The target is the FtsK gamma domain-containing protein from Flavobacterium.

Target sequence: MKIKEIVVNATLETTIGTVNNEDLINLILSLKGKDSIRGSRLQVEFKKGYHWAFKVLDCLERNSIISAPDKYGDRKILVDDAFFDYDFLIIPVLN

Starting minibinder: EIEFEGETFTLEEFRLLVSINYESFKSLRKLEEGDEDDSEEAIINFLAKNHPDAGDFYKTILELLKEAEQ

Here is the predicted structure of the unmutated complex.
Amino acid sequence: MKIKEIVVNATLETTIGTVNNEDLINLILSLKGKDSIRGSRLQVEFKKGYHWAFKVLDCLERNSIISAPDKYGDRKILVDDAFFDYDFLIIPVLN
Amino acid sequence: EIEFEGETFTLEEFRLLVSINYESFKSLRKLEEGDEDDSEEAIINFLAKNHPDAGDFYKTILELLKEAEQ
């Protein structure tokens, strides 16, 4: 069994809600097989607002799962298929 | 079909995207300004002043949807 820790800001919140651990894990697993992602596709898939998508993408970037955005907002997926075989553990941190 | 950010959306998906953002930005404006005016103009003016990148995004998807529905 392999565990991968995903470090998140404890205040990872949108205007109305919090990103829960299960939703974040499901989002990470949804990246398997893709080359890149954009915020608008996440918004449609998860039915969440603009600022929620921005904070989630920032979280994934800080954990080296996706790249910084290019000029058009496109972010490359930086992990290989083996990454998705991990059991993910969400680690909230305060600073 | 609508092309946005390098992806192809169905008209239904794009309507959903616009609806999601309308509700989200309306709630954000109510939280920050406390005003009950839900007009598109009020939301756009709020975003242009306080969240300009989000405002540019919202204007773009509104225009694309309007064009697609002609």

Every structure and effect on binding described here comes from computational modelling rather than measurement.

## Variant 1: E7K+I20D+N21E

In the starting binder, our initial reference, E7 forms a salt bridge with target R41, I20 rests against target K47 and K48, and N21 hydrogen-bonds to target Q43 and the Y50 backbone. The variant ranks far lower and cannot be placed reliably. Charge repulsion at R41 or the loss of nonpolar surface at position 20 could be responsible.

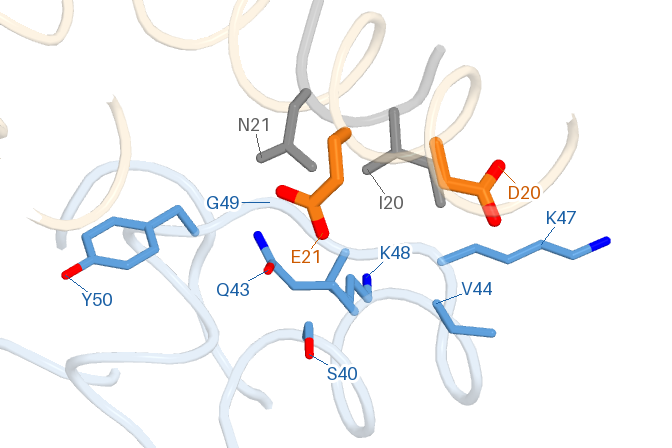
I20D and N21E near target S40, Q43, V44 and K47 to Y50, with old side chains gray, new ones orange and target residues blue. Here and below, any dashes link polar atoms that lie close in one sampled model; a bond that most other predictions lack is treated as absent in the text.

## Variant 2: N21L+F57P

Besides replacing the hydrogen-bonding N21, this changes binder F57, which leans on target Y50. Predicted binding is much weaker, with no dependable pose. Leucine cannot make asparagine's side-chain hydrogen bonds, and proline may disrupt helix 3.

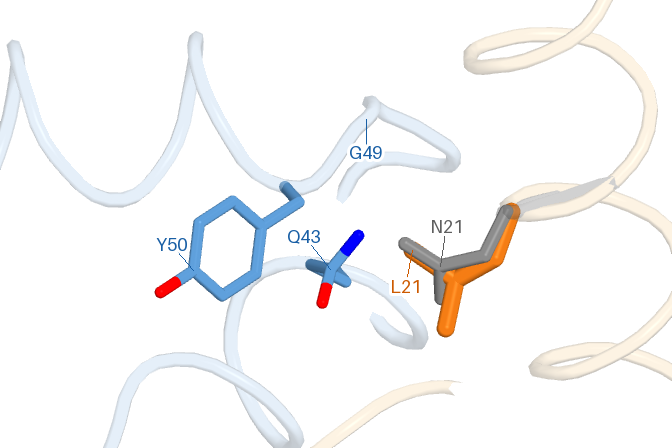
N21L overlaid on the reference pose, with target Q43, G49 and Y50.

## Variant 3: T8D+S27M+A54W

Binder T8 makes a backbone hydrogen bond to target R41, S27 grazes target I16, and A54 touches target Y50. The modelled interface deteriorates. D8 keeps the backbone bond, M27 finds no lasting partner, and W54 reaches target Y50 and H51. The contacts show no clear cause, though tryptophan may be too bulky here.

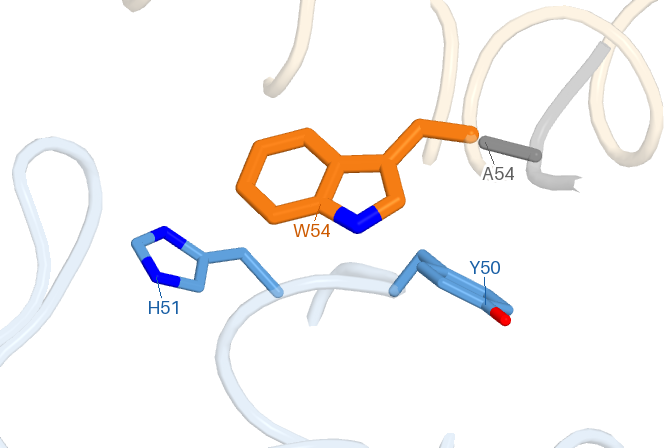
A54W beside target Y50 and H51.

## Variant 4: I20L+A54V

Both mutations alter nonpolar contacts, those of binder I20 with target K47 and K48 and of A54 with target Y50. The pair is predicted to weaken binding. L20 adds target Q43, V54 stays on Y50, and further contacts appear elsewhere, so the contacts do not explain the decline.

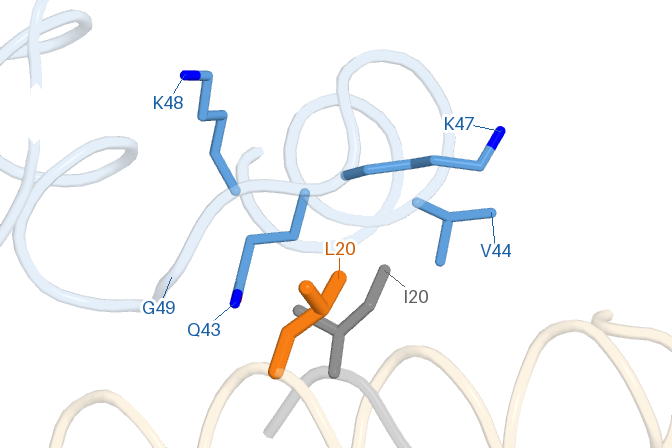
I20L among target Q43, V44, K47, K48 and G49.

## Variant 5: L17R+F57M

Binder L17 sits against S40, Q43 and V44 on a target helix, while F57 meets target Y50. This variant ranks far lower, and its placement is uncertain. Arginine probably suits the snug site poorly, especially near positive R41, and methionine gives up an aromatic partner for Y50.

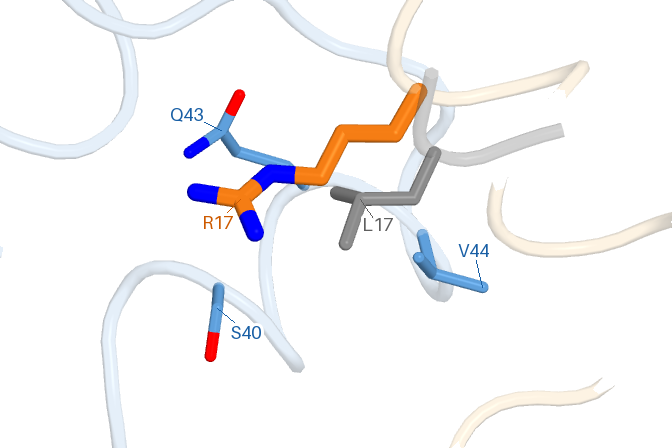
L17R facing target S40, Q43 and V44.

## Variant 6: E5R+E7D+L31M

Binder E5 contacts target R38, bonds to it through the backbone and hydrogen-bonds to target S40. E7 pairs with target R41, and L31 touches target T15. Predicted binding is essentially unchanged, and the reference stays. R5 keeps only the backbone bond, D7 the salt bridge and M31 the T15 contact, while binder G6 gains a backbone bond to R38. The glutamate side chain at position 5 appears dispensable.

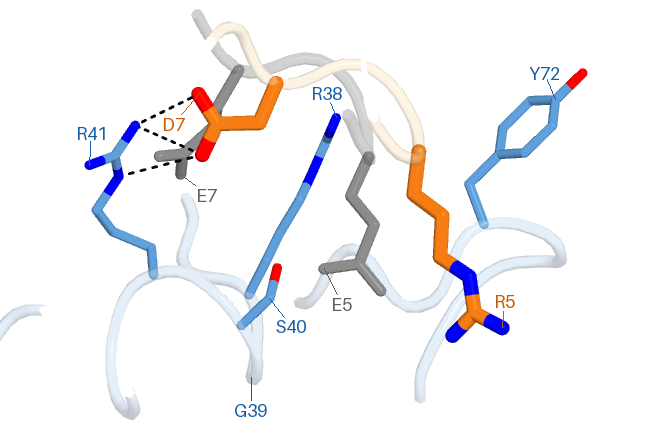
E5R and E7D with target R38 to R41 and Y72.

## Variant 7: E13D+A54Y

Binder E13 forms a salt bridge with target R41, and A54 lies against target Y50. The variant is predicted to bind more weakly. D13 keeps the bridge and touches target V44, and Y54 adds a hydrogen bond to target H51, but binder T8 loses its backbone bond to R41. A shorter acid or a larger ring may shift the binder off that anchor.

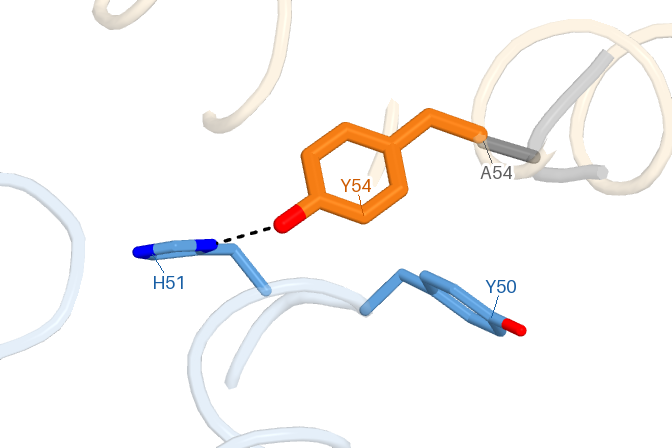
A54Y next to target Y50 and H51.

## Variant 8: E5N+G6A+N21L

In the binder's hairpin turn, E5 engages target R38 and S40, and G6 brushes R38. N21 bonds to target Q43 and Y50. The modelled interface deteriorates sharply, leaving no trustworthy pose. N21L, shared with variant 2, is a suspect, although the turn may also need glycine's flexibility.

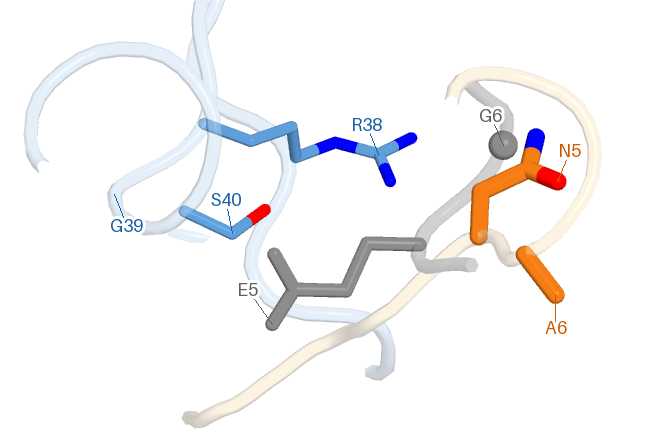
E5N and G6A superimposed on the reference pose, near target R38, G39 and S40.

## Variant 9: E5K+E7D+F9M

Binder E5 contacts target R38 and S40, E7 bridges to target R41, and F9 covers S40 and R41. This combination is predicted to bind more tightly and becomes the reference.

K5 keeps the backbone bond to R38 and reaches target Y72, D7 holds the salt bridge, and M9 lies along R41. Binder F4 gains a backbone bond to R38, while N21 loses its bond to target Y50. Flexible methionine may let the hairpin settle closer, and lysine's long chain suits an aromatic face, but no mutation is isolated.

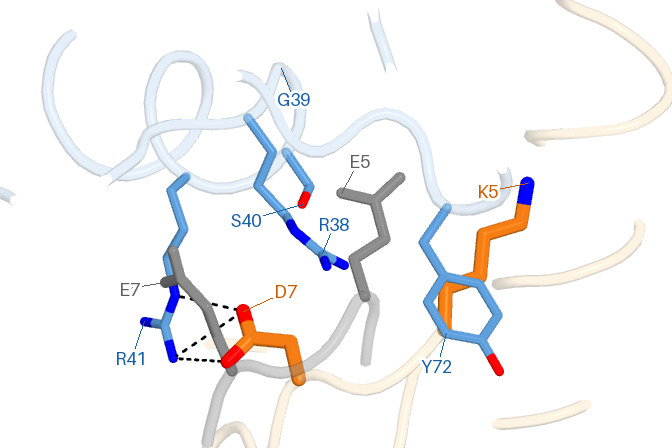
E5K and E7D with target R38 to R41 and Y72.

## Variant 10: H51Y+F57E

Binder H51 touches and hydrogen-bonds to the target's own H51, and binder F57 contacts target Y50. The variant ranks far lower. Both new residues still touch their partners, but the histidine hydrogen bond disappears, as do the links from binder F4 to target R38 and M9 to target R41. Glutamate is probably a poor neighbour for the Y50 ring.

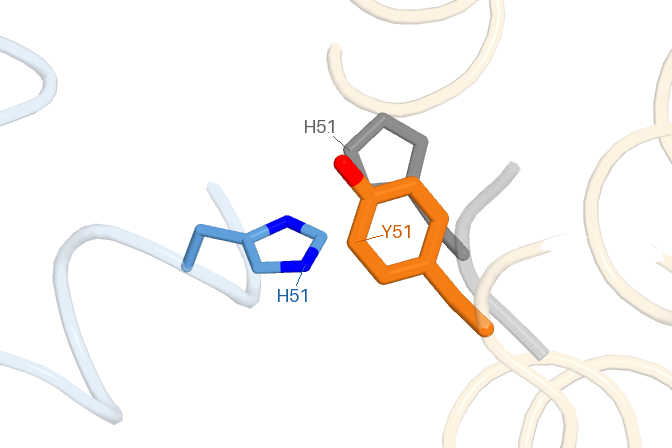
Binder H51Y opposite target H51.

## Variant 11: K5R+E13W+I20V

Binder K5 contacts target R38 and Y72, E13 pairs with target R41, and I20 meets target K47 and K48. Together the mutations are predicted to weaken binding. R5 and V20 preserve those contacts, and W13 spreads over target S40, R41 and V44 without a salt bridge. Binder F4 and T8 lose their backbone bonds and M9 leaves R41, suggesting that tryptophan displaces the hairpin.

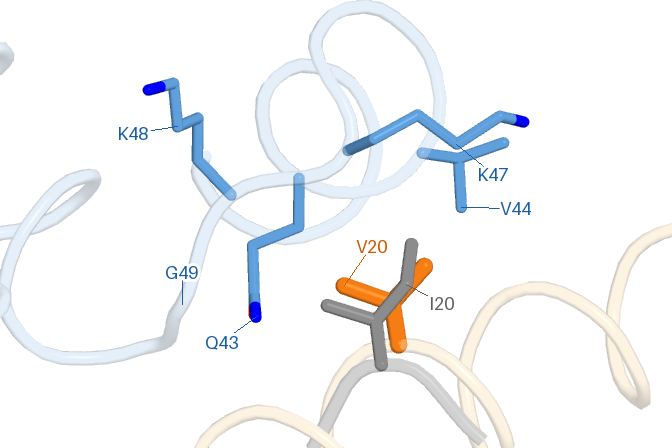
I20V among target Q43, V44, K47, K48 and G49.

## Variant 12: D7E+L17F

Binder D7 bridges to target R41, and L17 nestles against target S40, Q43 and V44. The modelled interface deteriorates. E7 adds bonds to target R38 and S40, and F17 keeps leucine's partners, yet binder F4 and H51 lose their hydrogen bonds and M9 loses R41. Either larger side chain may disturb the overall fit.

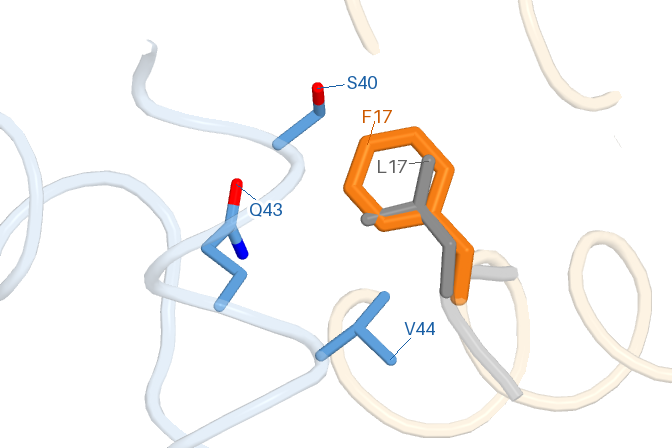
L17F against target S40, Q43 and V44.

## Variant 13: E1S+A42S

Neither E1, at the binder's N-terminus, nor A42, in its helix 2, has a persistent target contact. The pair is predicted to strengthen binding and joins the reference. Neither serine engages the target, so any explanation is indirect, perhaps involving the binder's fold or charge.

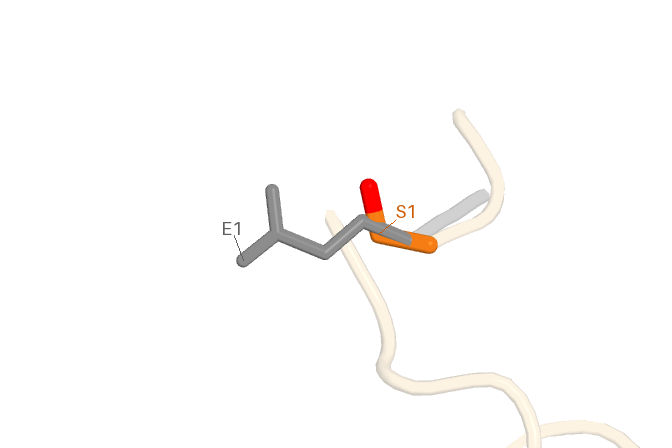
E1S, with no target residue close enough to draw.

## Variant 14: M9F+S39D

Binder M9 lies along target R41, while S39 is in a loop with no stable target contact. Predicted binding is much weaker. F9 covers target S40, R41 and V44, and binder G6 and N21 gain hydrogen bonds. However, F4 loses its bond to target R38, K5 leaves target Y72, and the two H51 residues pack less closely. This fits a preference for methionine, though S39D may contribute.

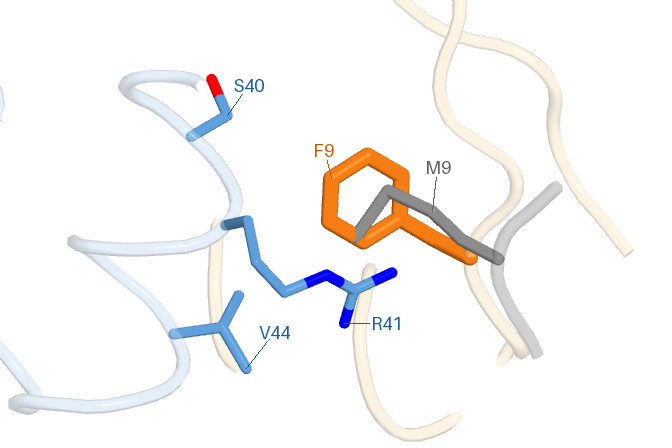
M9F beside target S40, R41 and V44.

## Variant 15: L16E+V18L+I20E

On binder helix 1, L16 skims target V44 and K47, V18 has no regular target partner, and I20 rests on target K47 and K48. The variant ranks far lower and has no well-defined pose. Acids might seem natural partners for lysines, but with variant 1 this suggests that position 20 needs to cover their hydrocarbon stems.

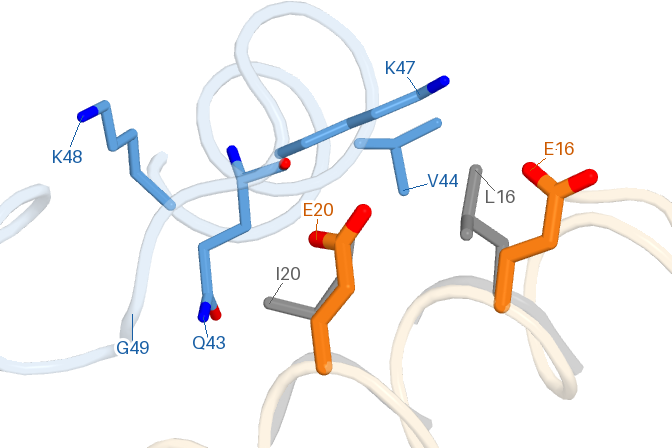
I20E and L16E mapped onto the reference pose, near target Q43, V44, K47, K48 and G49.

## Variant 16: L17I+L31W+F57V

Binder L17 contacts target S40, Q43 and V44, L31 no longer holds a target contact, and F57 touches target Y50. The modelled interface deteriorates severely, with no reliable placement. All three positions stay hydrophobic, so shape is the likely problem: isoleucine and valine branch near the backbone, and tryptophan adds bulk.

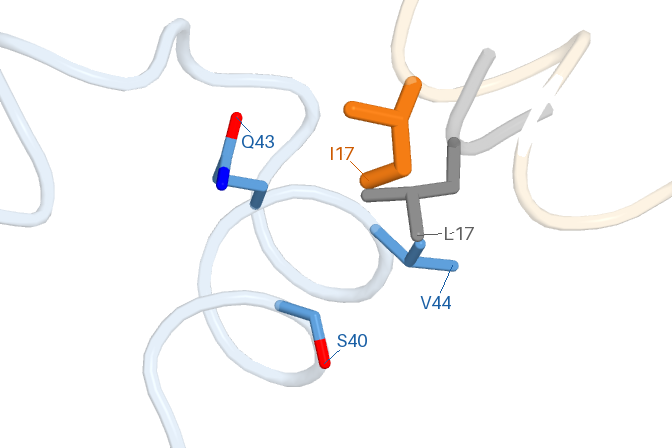
L17I facing target S40, Q43 and V44.

## Variant 17: S24E+H51P

Binder S24 lightly contacts target G49 and Y50, and binder H51 bonds to target H51. The variant is predicted to bind far more weakly. Even so, E24 hydrogen-bonds to the target backbone from Y50 to W52, and P51 touches target Y50, H51 and F54. The histidine pairing and binder M9's contact with target R41 are lost. Burying an acid or stiffening the loop may cost more than the new contacts return.

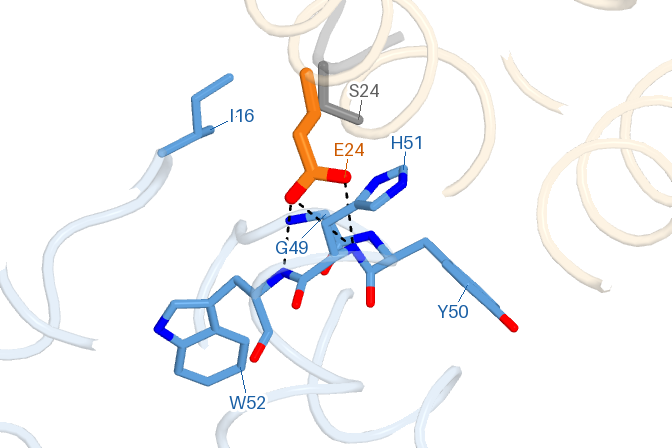
S24E with target I16, G49, Y50, H51 and W52.

## Variant 18: D7S+N21D

Binder D7 forms a salt bridge with target R41, and N21 hydrogen-bonds to target Q43. This variant ranks lower. D21 keeps Q43 and regains the target Y50 backbone, but S7 only touches target R38, and binder M9 slips off R41. Losing the salt bridge is a plausible cause.

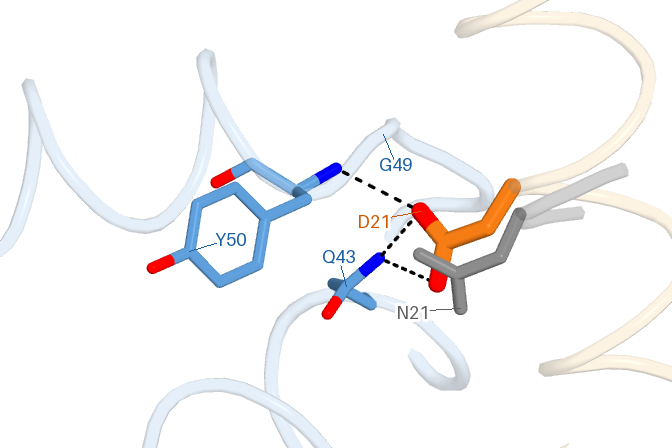
N21D near target Q43, G49 and Y50.

## What the target wants

The best design is variant 13, which carries E1S+E5K+E7D+F9M+A42S. It ranks far higher than the start and has a confidently predicted interface.

Final sequence: SIEFKGDTMTLEEFRLLVSINYESFKSLRKLEEGDEDDSEESIINFLAKNHPDAGDFYKTILELLKEAEQ

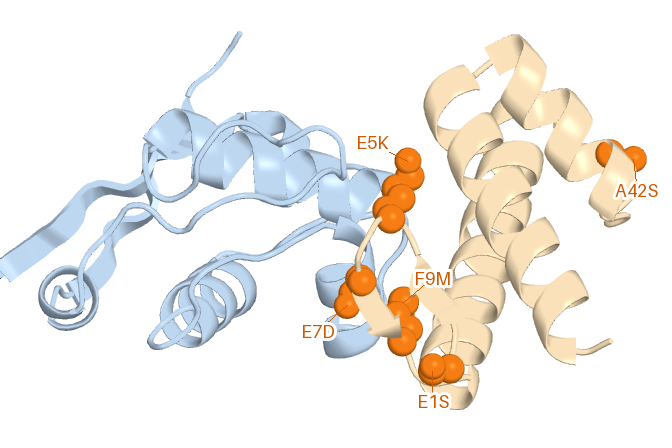
The final complex, with the target pale blue, the binder pale orange and side chains that differ from the start as orange spheres.

Since mutations were always combined, single-position preferences are inferences. The predictions favor surrounding target R41 with acids at binder positions 7 and 13 and a flexible methionine at 9. Backbone hydrogen bonds from binder F4 and K5 to target R38, and from T8 to R41, anchor the hairpin, while K5 also rests on target Y72.

On binder helix 1, they favor leucine at 17 against target S40, Q43 and V44, isoleucine at 20 across target K47 and K48, and a small polar asparagine at 21 for target Q43. Target Y50 is best served by binder F25, F57 and a small A54, and target H51 by the binder's own histidine.

The predictions argue against charges at binder positions 17 and 20, leucine at 21, bulk at 13 or 54, proline at 51, and replacing F57 or the acid at 7. Extra contacts alone are a poor guide, as several variants gain them yet rank lower, often while losing the hairpin's hold on target R38 and R41.